Scientist: Which surface of the target does this nanobody cover?

Colleague: A mostly helical face, with some adjoining loop, on a von Willebrand factor A domain-containing protein 5A-like from Percomorphaceae fish. It mixes charged and hydrophobic side chains. The structures and binding outcomes are all computational estimates, and none has been measured.

Scientist: The target sequence is: TIIRFCLYSILYFPAAVPEQPPRDPLLQLVSLQEASGCWLLDPALAAALGKTDEEMEKSKPEKASSEVWATILALIWIHGFKMDAKDEWELLAVKAASWLQAHKAPCVSECVDAGNVLLGCSVKKEALGL

The starting nanobody, numbered sequentially along its chain, is: QVQLQESGGGLVQPGGSLRLSCAASGSTAGISLIGWYRQVPGKERELVATINRKGRTLFADSARGRFTISRGNAKNTVYLQMNNLKPEDTAVYYCWSFSFSYSGGSTWGQGTQVTVSS

Backbone model:
Amino acid sequence: TIIRFCLYSILYFPAAVPEQPPRDPLLQLVSLQEASGCWLLDPALAAALGKTDEEMEKSKPEKASSEVWATILALIWIHGFKMDAKDEWELLAVKAASWLQAHKAPCVSECVDAGNVLLGCSVKKEALGL
Amino acid sequence: QVQLQESGGGLVQPGGSLRLSCAASGSTAGISLIGWYRQVPGKERELVATINRKGRTLFADSARGRFTISRGNAKNTVYLQMNNLKPEDTAVYYCWSFSFSYSGGSTWGQGTQVTVSS
């Protein structure tokens, strides 16, 4: 089916499917958001975004904290790939943008540029509320 | 273009209440979120509360339990009811709206002063 096509071609060997069906990446991402609004730069986030830890670390601008980078990546991903589900994530996106504003990240534009390249998106900083 | 007009700010004693109003006009059909930020001099603006078109709300920790946000039915008006006010709630409160459309983004009101002082 279409569901298996997306998850099968990217992440899994089908022989062991029984105990954990592939998860909806949006549900994965949402579950990882910290109470403060940010995301952590960790293997769970990488998996939700369809990337490896190495790819995400390599692309991080030097001046960005891991939390700022991870949070901007999460925002780019949901805006770039999940606009059809906007009603499900828009409040969480506001919480994340609020967190970024409170931490006064000096490298937001650089992170958005690098994140667009990494994720294959072209989301504008303004569309992220930043 | 969206225009936002705040009202309801003022001076109040600790423990008191104020109700802020924000009226949105112009091309309001594209607004996804509308709400309130506040700014203390020398600090960044911080989220206070927001509400989406379905009525779901998000509050900052400092506001949860003391503030409520609601939408007026037909007028694209949003209300922030602030109860049990504390001196640390003193700030300029800005109405804010957000559109996810490609040409959208944030729109800000001019702000209304809230001062909580004994």

The first design swaps the binder's tryptophan 96 to tyrosine, in CDR3, where it rests against the target's Val94. What happens?

Colleague: It underperforms the start in silico. Tyr96 makes no steady target contact, probably because the smaller ring cannot reach the valine.

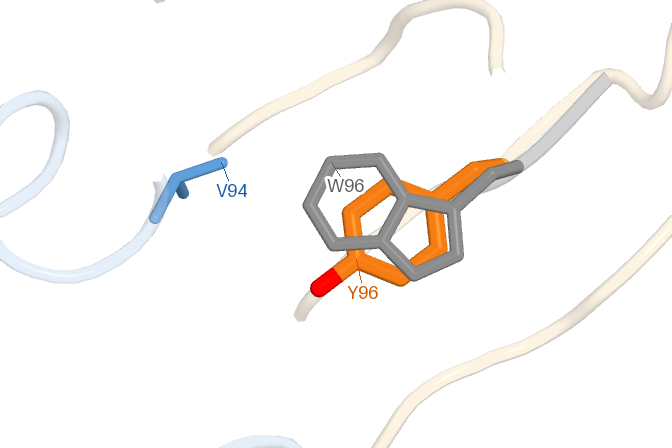
Tryptophan 96 to tyrosine beside the target's Val94, with the old side chain gray, the new one orange and target residues blue. The close-ups each come from a single predicted structure, whose polar contacts are dashed; some don't hold up in repeat predictions, and the text doesn't count them.

Scientist: What about phenylalanine 100 to glycine? That CDR3 ring lies against the target's His79, Met83, Lys86, Trp89 and Glu90.

Colleague: The modelled interaction gets weaker. Gly100 only grazes Met83 and Lys86, so removing the ring likely leaves this patch unfilled.

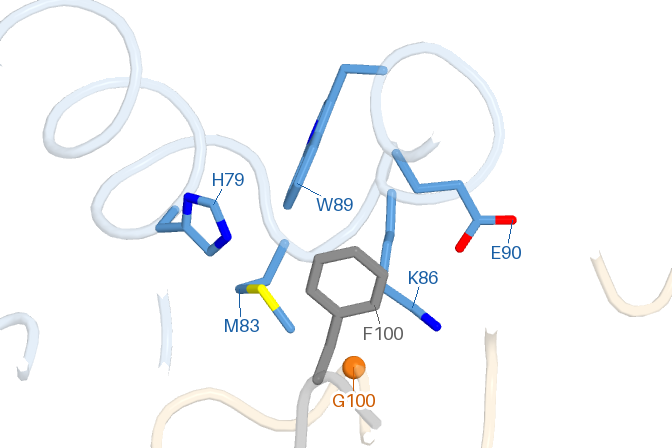
Phenylalanine 100 to glycine, with the target's His79, Met83, Lys86, Trp89 and Glu90.

Scientist: And tyrosine 102 to glutamate, at a CDR3 position that just brushes the target's Lys124?

Colleague: That is predicted to boost binding, and it becomes the current lead. Glu102 also just brushes Lys124, so a loose attraction between opposite charges is plausible, though no salt bridge appears. Elsewhere, the binder's Lys54 settles against Asp87, while its Leu47 leaves Val94.

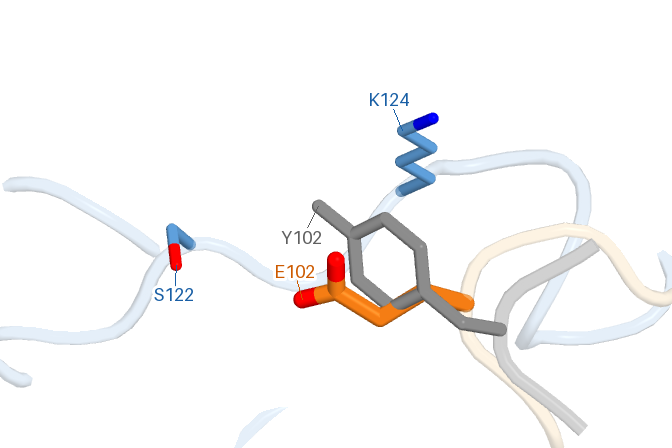
Tyrosine 102 to glutamate, with the target's Ser122 and Lys124.

Scientist: In CDR2, take lysine 54 to tyrosine with threonine 57 to proline. The lysine forms a salt bridge with the target's Asp87, and the threonine skims its Leu91.

Colleague: The pair comes out far behind the current lead, and the prediction cannot place the binder reliably. Losing the charge pair could be responsible, as could proline distorting the backbone.

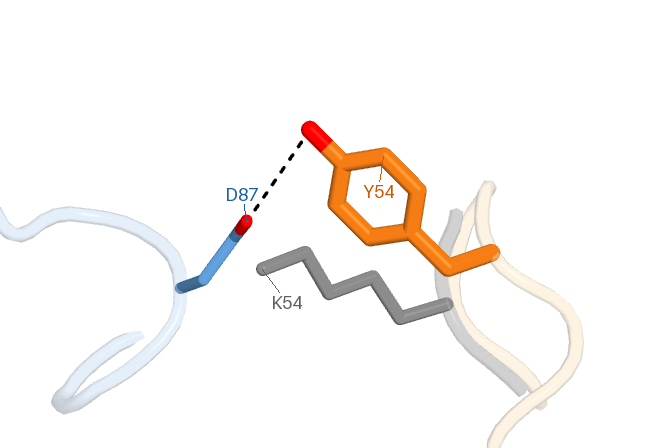
Lysine 54 to tyrosine, with the target's Asp87.

Scientist: How about leucine 58 to valine with phenylalanine 98 to glutamine? Leu58 in CDR2 contacts the target's Leu91 and Lys95, and Phe98 in CDR3 lies on its Ala127 and Gly129.

Colleague: This is expected to be a much weaker binder. Val58 keeps only Leu91, and Gln98 hardly reaches Ala127 or Gly129. The binder's Tyr37 also loses a hydrogen bond to the target's Ser98. Reduced packing at either swapped position may contribute.

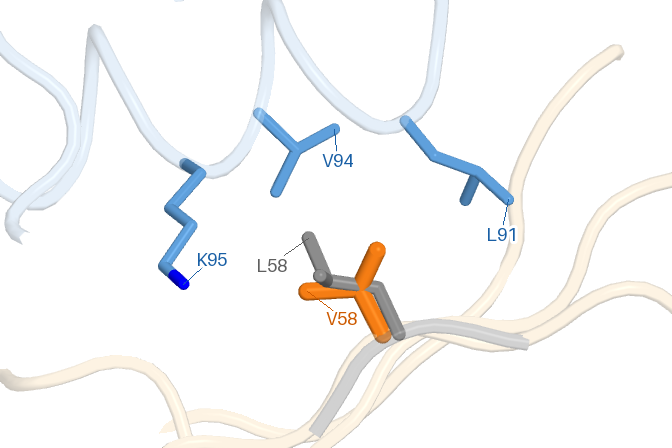
Leucine 58 to valine, with the target's Leu91, Val94 and Lys95.

Scientist: Suppose we combine arginine 56 to glutamine with phenylalanine 98 to leucine. Arg56 in CDR2 lightly touches the target's Asp87, Glu88 and Leu91, while Phe98 has Ala127 and Gly129.

Colleague: It falls behind in the prediction. Both new residues make only glancing contacts, and the binder's Tyr37 again loses its hydrogen bond. Removing a positive charge near acidic residues might hurt, as might the looser fit at 98.

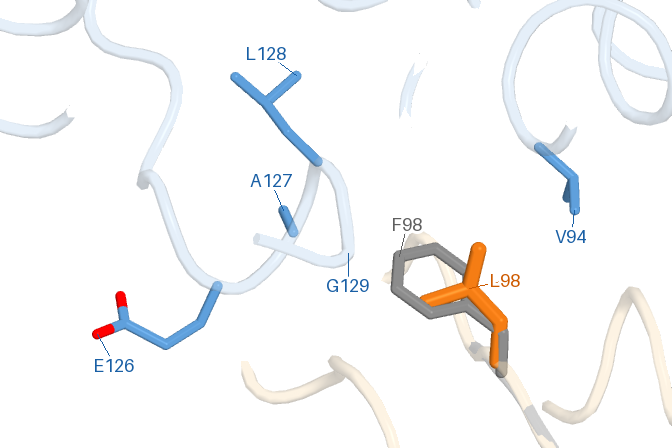
Phenylalanine 98 to leucine, with the target's Val94 and Glu126 through Gly129.

Scientist: What does phenylalanine 100 to tyrosine do? In the current lead, the ring contacts the target's His79, Lys86, Trp89 and Glu90.

Colleague: Predicted binding is essentially unchanged, so Phe100 stays. Tyrosine covers the same residues plus Met83, while other contacts come and go. The patch seems to accommodate the hydroxyl without rewarding it.

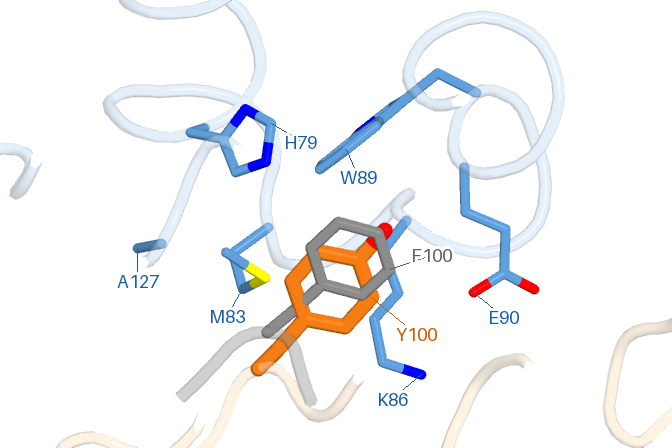
Phenylalanine 100 to tyrosine, with target residues including His79, Met83, Lys86, Trp89 and Glu90.

Scientist: Consider tryptophan 96 to leucine with glutamate 102 to threonine. The old residues sit on the target's Val94 and at the edge of its Lys124, respectively.

Colleague: The modelled interaction gets far weaker, with no dependable binding arrangement. That fits a need for a large ring at 96, but the helpful glutamate is gone too, so the cause is uncertain.

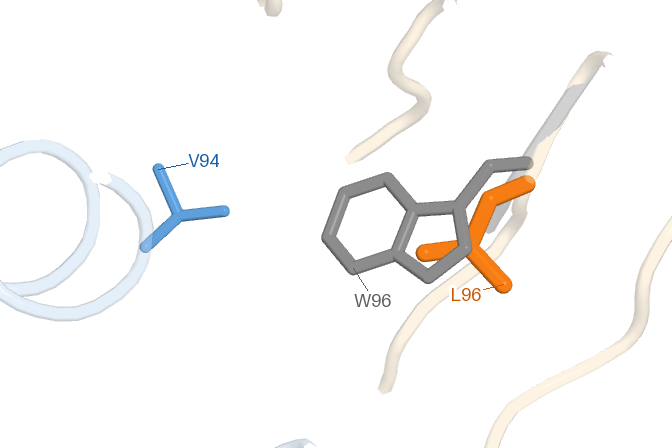
Tryptophan 96 to leucine, overlaid on the earlier design's pose, with the target's Val94.

Scientist: And alanine 29 to serine, in CDR1, where the alanine has no stable contact with the target?

Colleague: It underperforms the current lead in silico. Serine has no stable contact either, so the contacts don't explain the result.

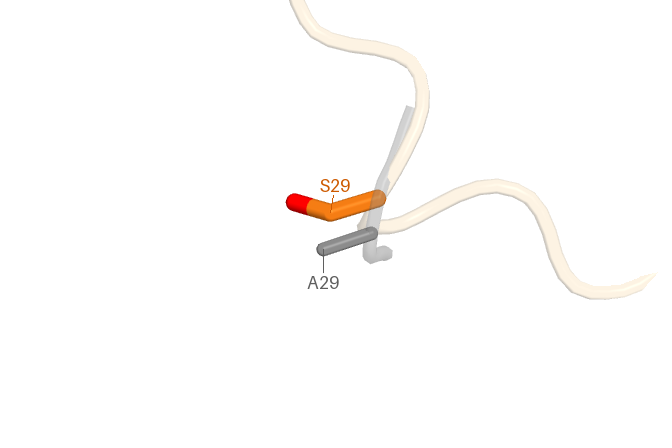
Alanine 29 to serine, with no target residue close enough to draw.

Scientist: Now asparagine 52 to phenylalanine with leucine 58 to lysine. Asn52 in CDR2 hydrogen-bonds to the target's Glu90, and Leu58 rests on its Leu91 and Lys95.

Colleague: Together they are predicted to diminish binding sharply, and the binder's position becomes uncertain. Phenylalanine's side chain cannot make that hydrogen bond, and lysine would bring a positive charge near Lys95. Either could be costly.

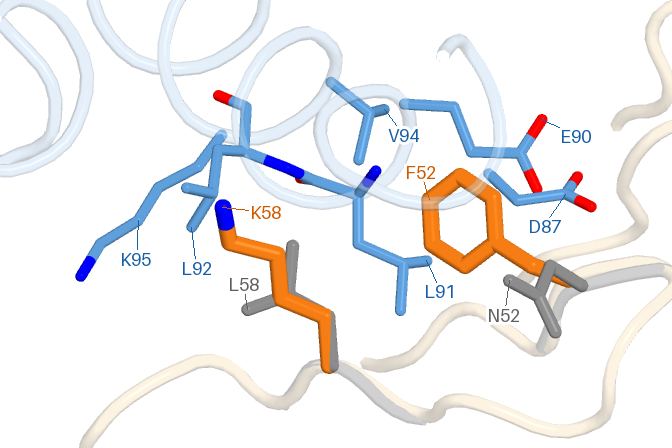
Asparagine 52 to phenylalanine and leucine 58 to lysine, overlaid on the earlier design's pose, with target residues including Glu90, Leu91 and Lys95.

Scientist: What of serine 32 to glutamate with phenylalanine 100 to leucine? Ser32 in CDR1 hydrogen-bonds to the target's Lys86, and Phe100 fills the patch around its Trp89.

Colleague: That design comes out far behind, without a trustworthy predicted pose. Glutamate might suit Lys86, but the target's Asp87 and Glu90 could repel it. Leucine also gives up the aromatic ring, and the two effects can't be separated.

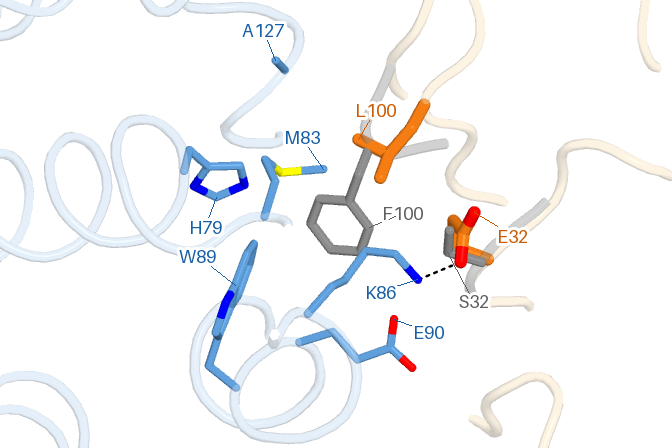
Serine 32 to glutamate and phenylalanine 100 to leucine, with target residues including Lys86, Trp89 and Glu90.

Scientist: Then leucine 58 to phenylalanine with glycine 104 to arginine? Leu58 contacts the target's Leu91 and Lys95, and Gly104 in CDR3 grazes its Glu126.

Colleague: Expect a far weaker binder, since the pair fares much worse in the prediction and finds no convincing placement. The ring may crowd the helix, or replacing glycine may restrict CDR3.

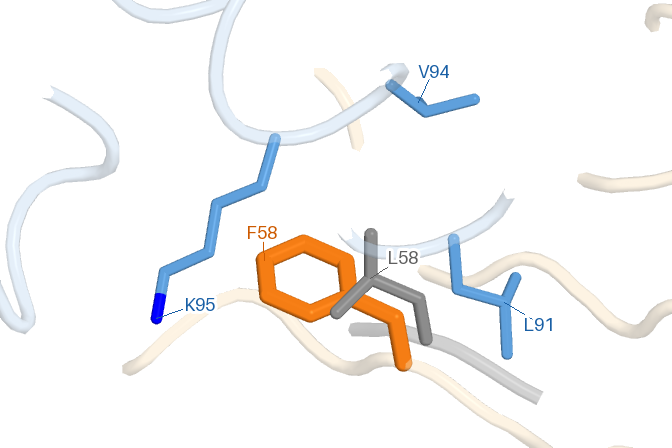
Leucine 58 to phenylalanine, with the target's Leu91, Val94 and Lys95.

Scientist: What about phenylalanine 98 to arginine alone, replacing the ring on the target's Ala127 and Gly129?

Colleague: It outperforms the current lead in silico and takes over, keeping Glu102. Arg98 hydrogen-bonds to the target's His79 and the backbone of Ala127, and the binder's Leu47 and Leu58 both pick up Val94. Arginine's length and hydrogen-bond donors probably let it reach partners that glutamine and leucine did not.

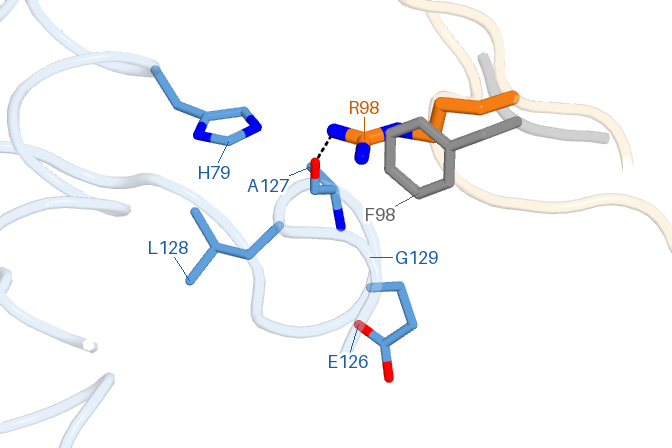
Phenylalanine 98 to arginine, with the target's His79 and Glu126 through Gly129.

Scientist: Next comes serine 32 to arginine with serine 103 to tyrosine. Ser32 has its hydrogen bond to the target's Lys86, while Ser103 in CDR3 has no lasting contact.

Colleague: The modelled interaction gets stronger, so both swaps join the current lead. Arg32 forms salt bridges with the target's Asp87 and Glu90 and lies against Lys86, despite their like charges. Tyr103 skims Lys124 and Glu126. The binder's Arg98 loses its bond to His79, and Phe100 loses His79 and Met83. The salt bridges plausibly outweigh those losses, though neither swap is tested alone.

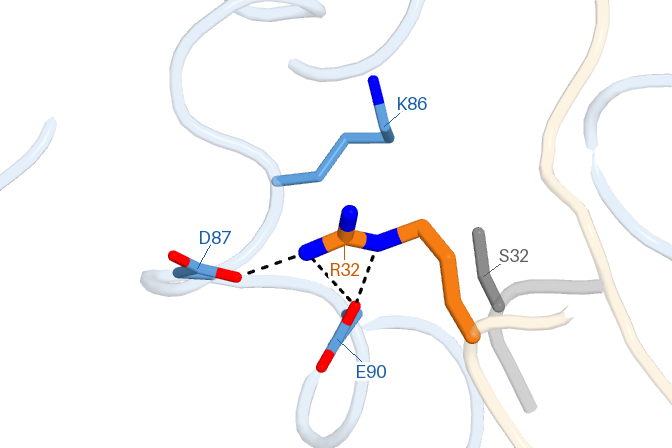
Serine 32 to arginine, with the target's Lys86, Asp87 and Glu90.

Scientist: How does phenylalanine 100 to tryptophan fare with serine 101 to lysine? Phe100 now contacts the target's Lys86, Trp89 and Glu90, and Ser101 brushes its Ala127.

Colleague: The combination is predicted to diminish binding. Trp100 keeps those contacts, adds Met83 and hydrogen-bonds to His79, while Lys101 holds no steady contact. The added contacts don't explain the decline, and either swap could be responsible.

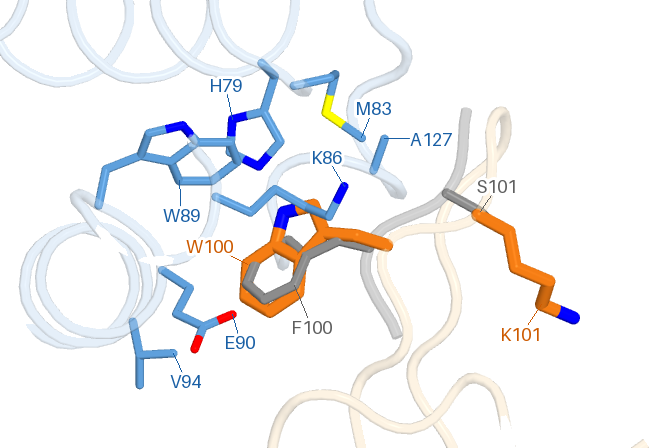
Phenylalanine 100 to tryptophan and serine 101 to lysine, with target residues including His79, Met83, Trp89 and Ala127.

Scientist: And arginine 53 to lysine with serine 101 to threonine? Arg53 in CDR2 has no consistent contact, and Ser101 only brushes the target's Ala127.

Colleague: That comes out ahead in the prediction and becomes the current lead. Lys53 stays clear of the target and Thr101 still only brushes Ala127, so the contacts offer no explanation.

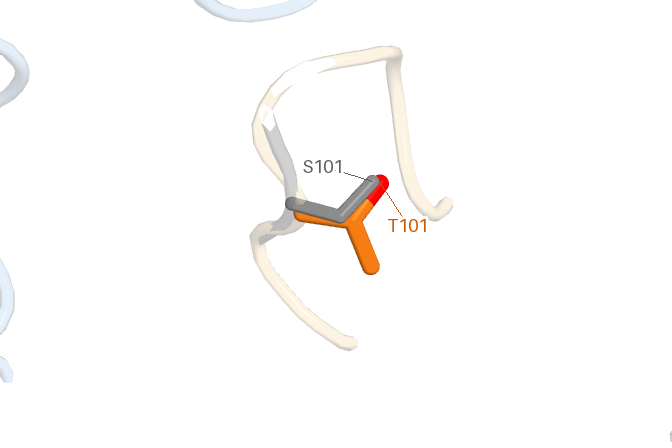
Serine 101 to threonine, with no target residue close enough to draw.

Scientist: Which design is best overall?

Colleague: That one, carrying Arg32, Lys53, Arg98, Thr101, Glu102 and Tyr103. It is expected to be a far stronger binder than the start, with a confidently modelled interface.

Its sequence is: QVQLQESGGGLVQPGGSLRLSCAASGSTAGIRLIGWYRQVPGKERELVATINKKGRTLFADSARGRFTISRGNAKNTVYLQMNNLKPEDTAVYYCWSRSFTEYGGSTWGQGTQVTVSS

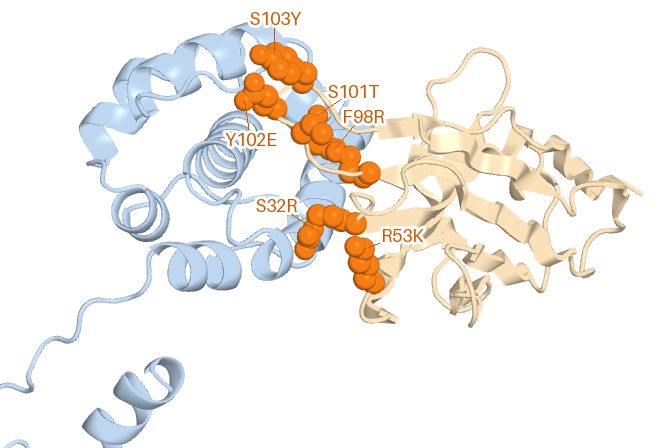
The whole final complex, with the target pale blue, the binder pale orange and side chains that differ from the start as orange spheres.

Scientist: So what does this target want from a binder?

Colleague: The predictions favor positive charges and hydrogen-bond donors facing the target's Asp87 and Glu90, supplied by the binder's Arg32, Lys54 and Asn52. The target's Leu91 and Val94 suit hydrophobic cover from Leu33, Leu47, Leu58 and the large ring of Trp96, while the framework's Glu44 and Arg45 hydrogen-bond to its Gln101.

In CDR3, they favor phenylalanine or tyrosine at 100 against the target's Trp89, arginine at 98 reaching the Ala127 backbone, and glutamate at 102 near Lys124, where Tyr103 also rests.

They argue against shrinking Trp96, stripping the ring from 100 or putting serine at 29. Replacing Asn52, Lys54 or Leu58, or placing an acid at 32, also looks risky, though that evidence comes only from paired swaps.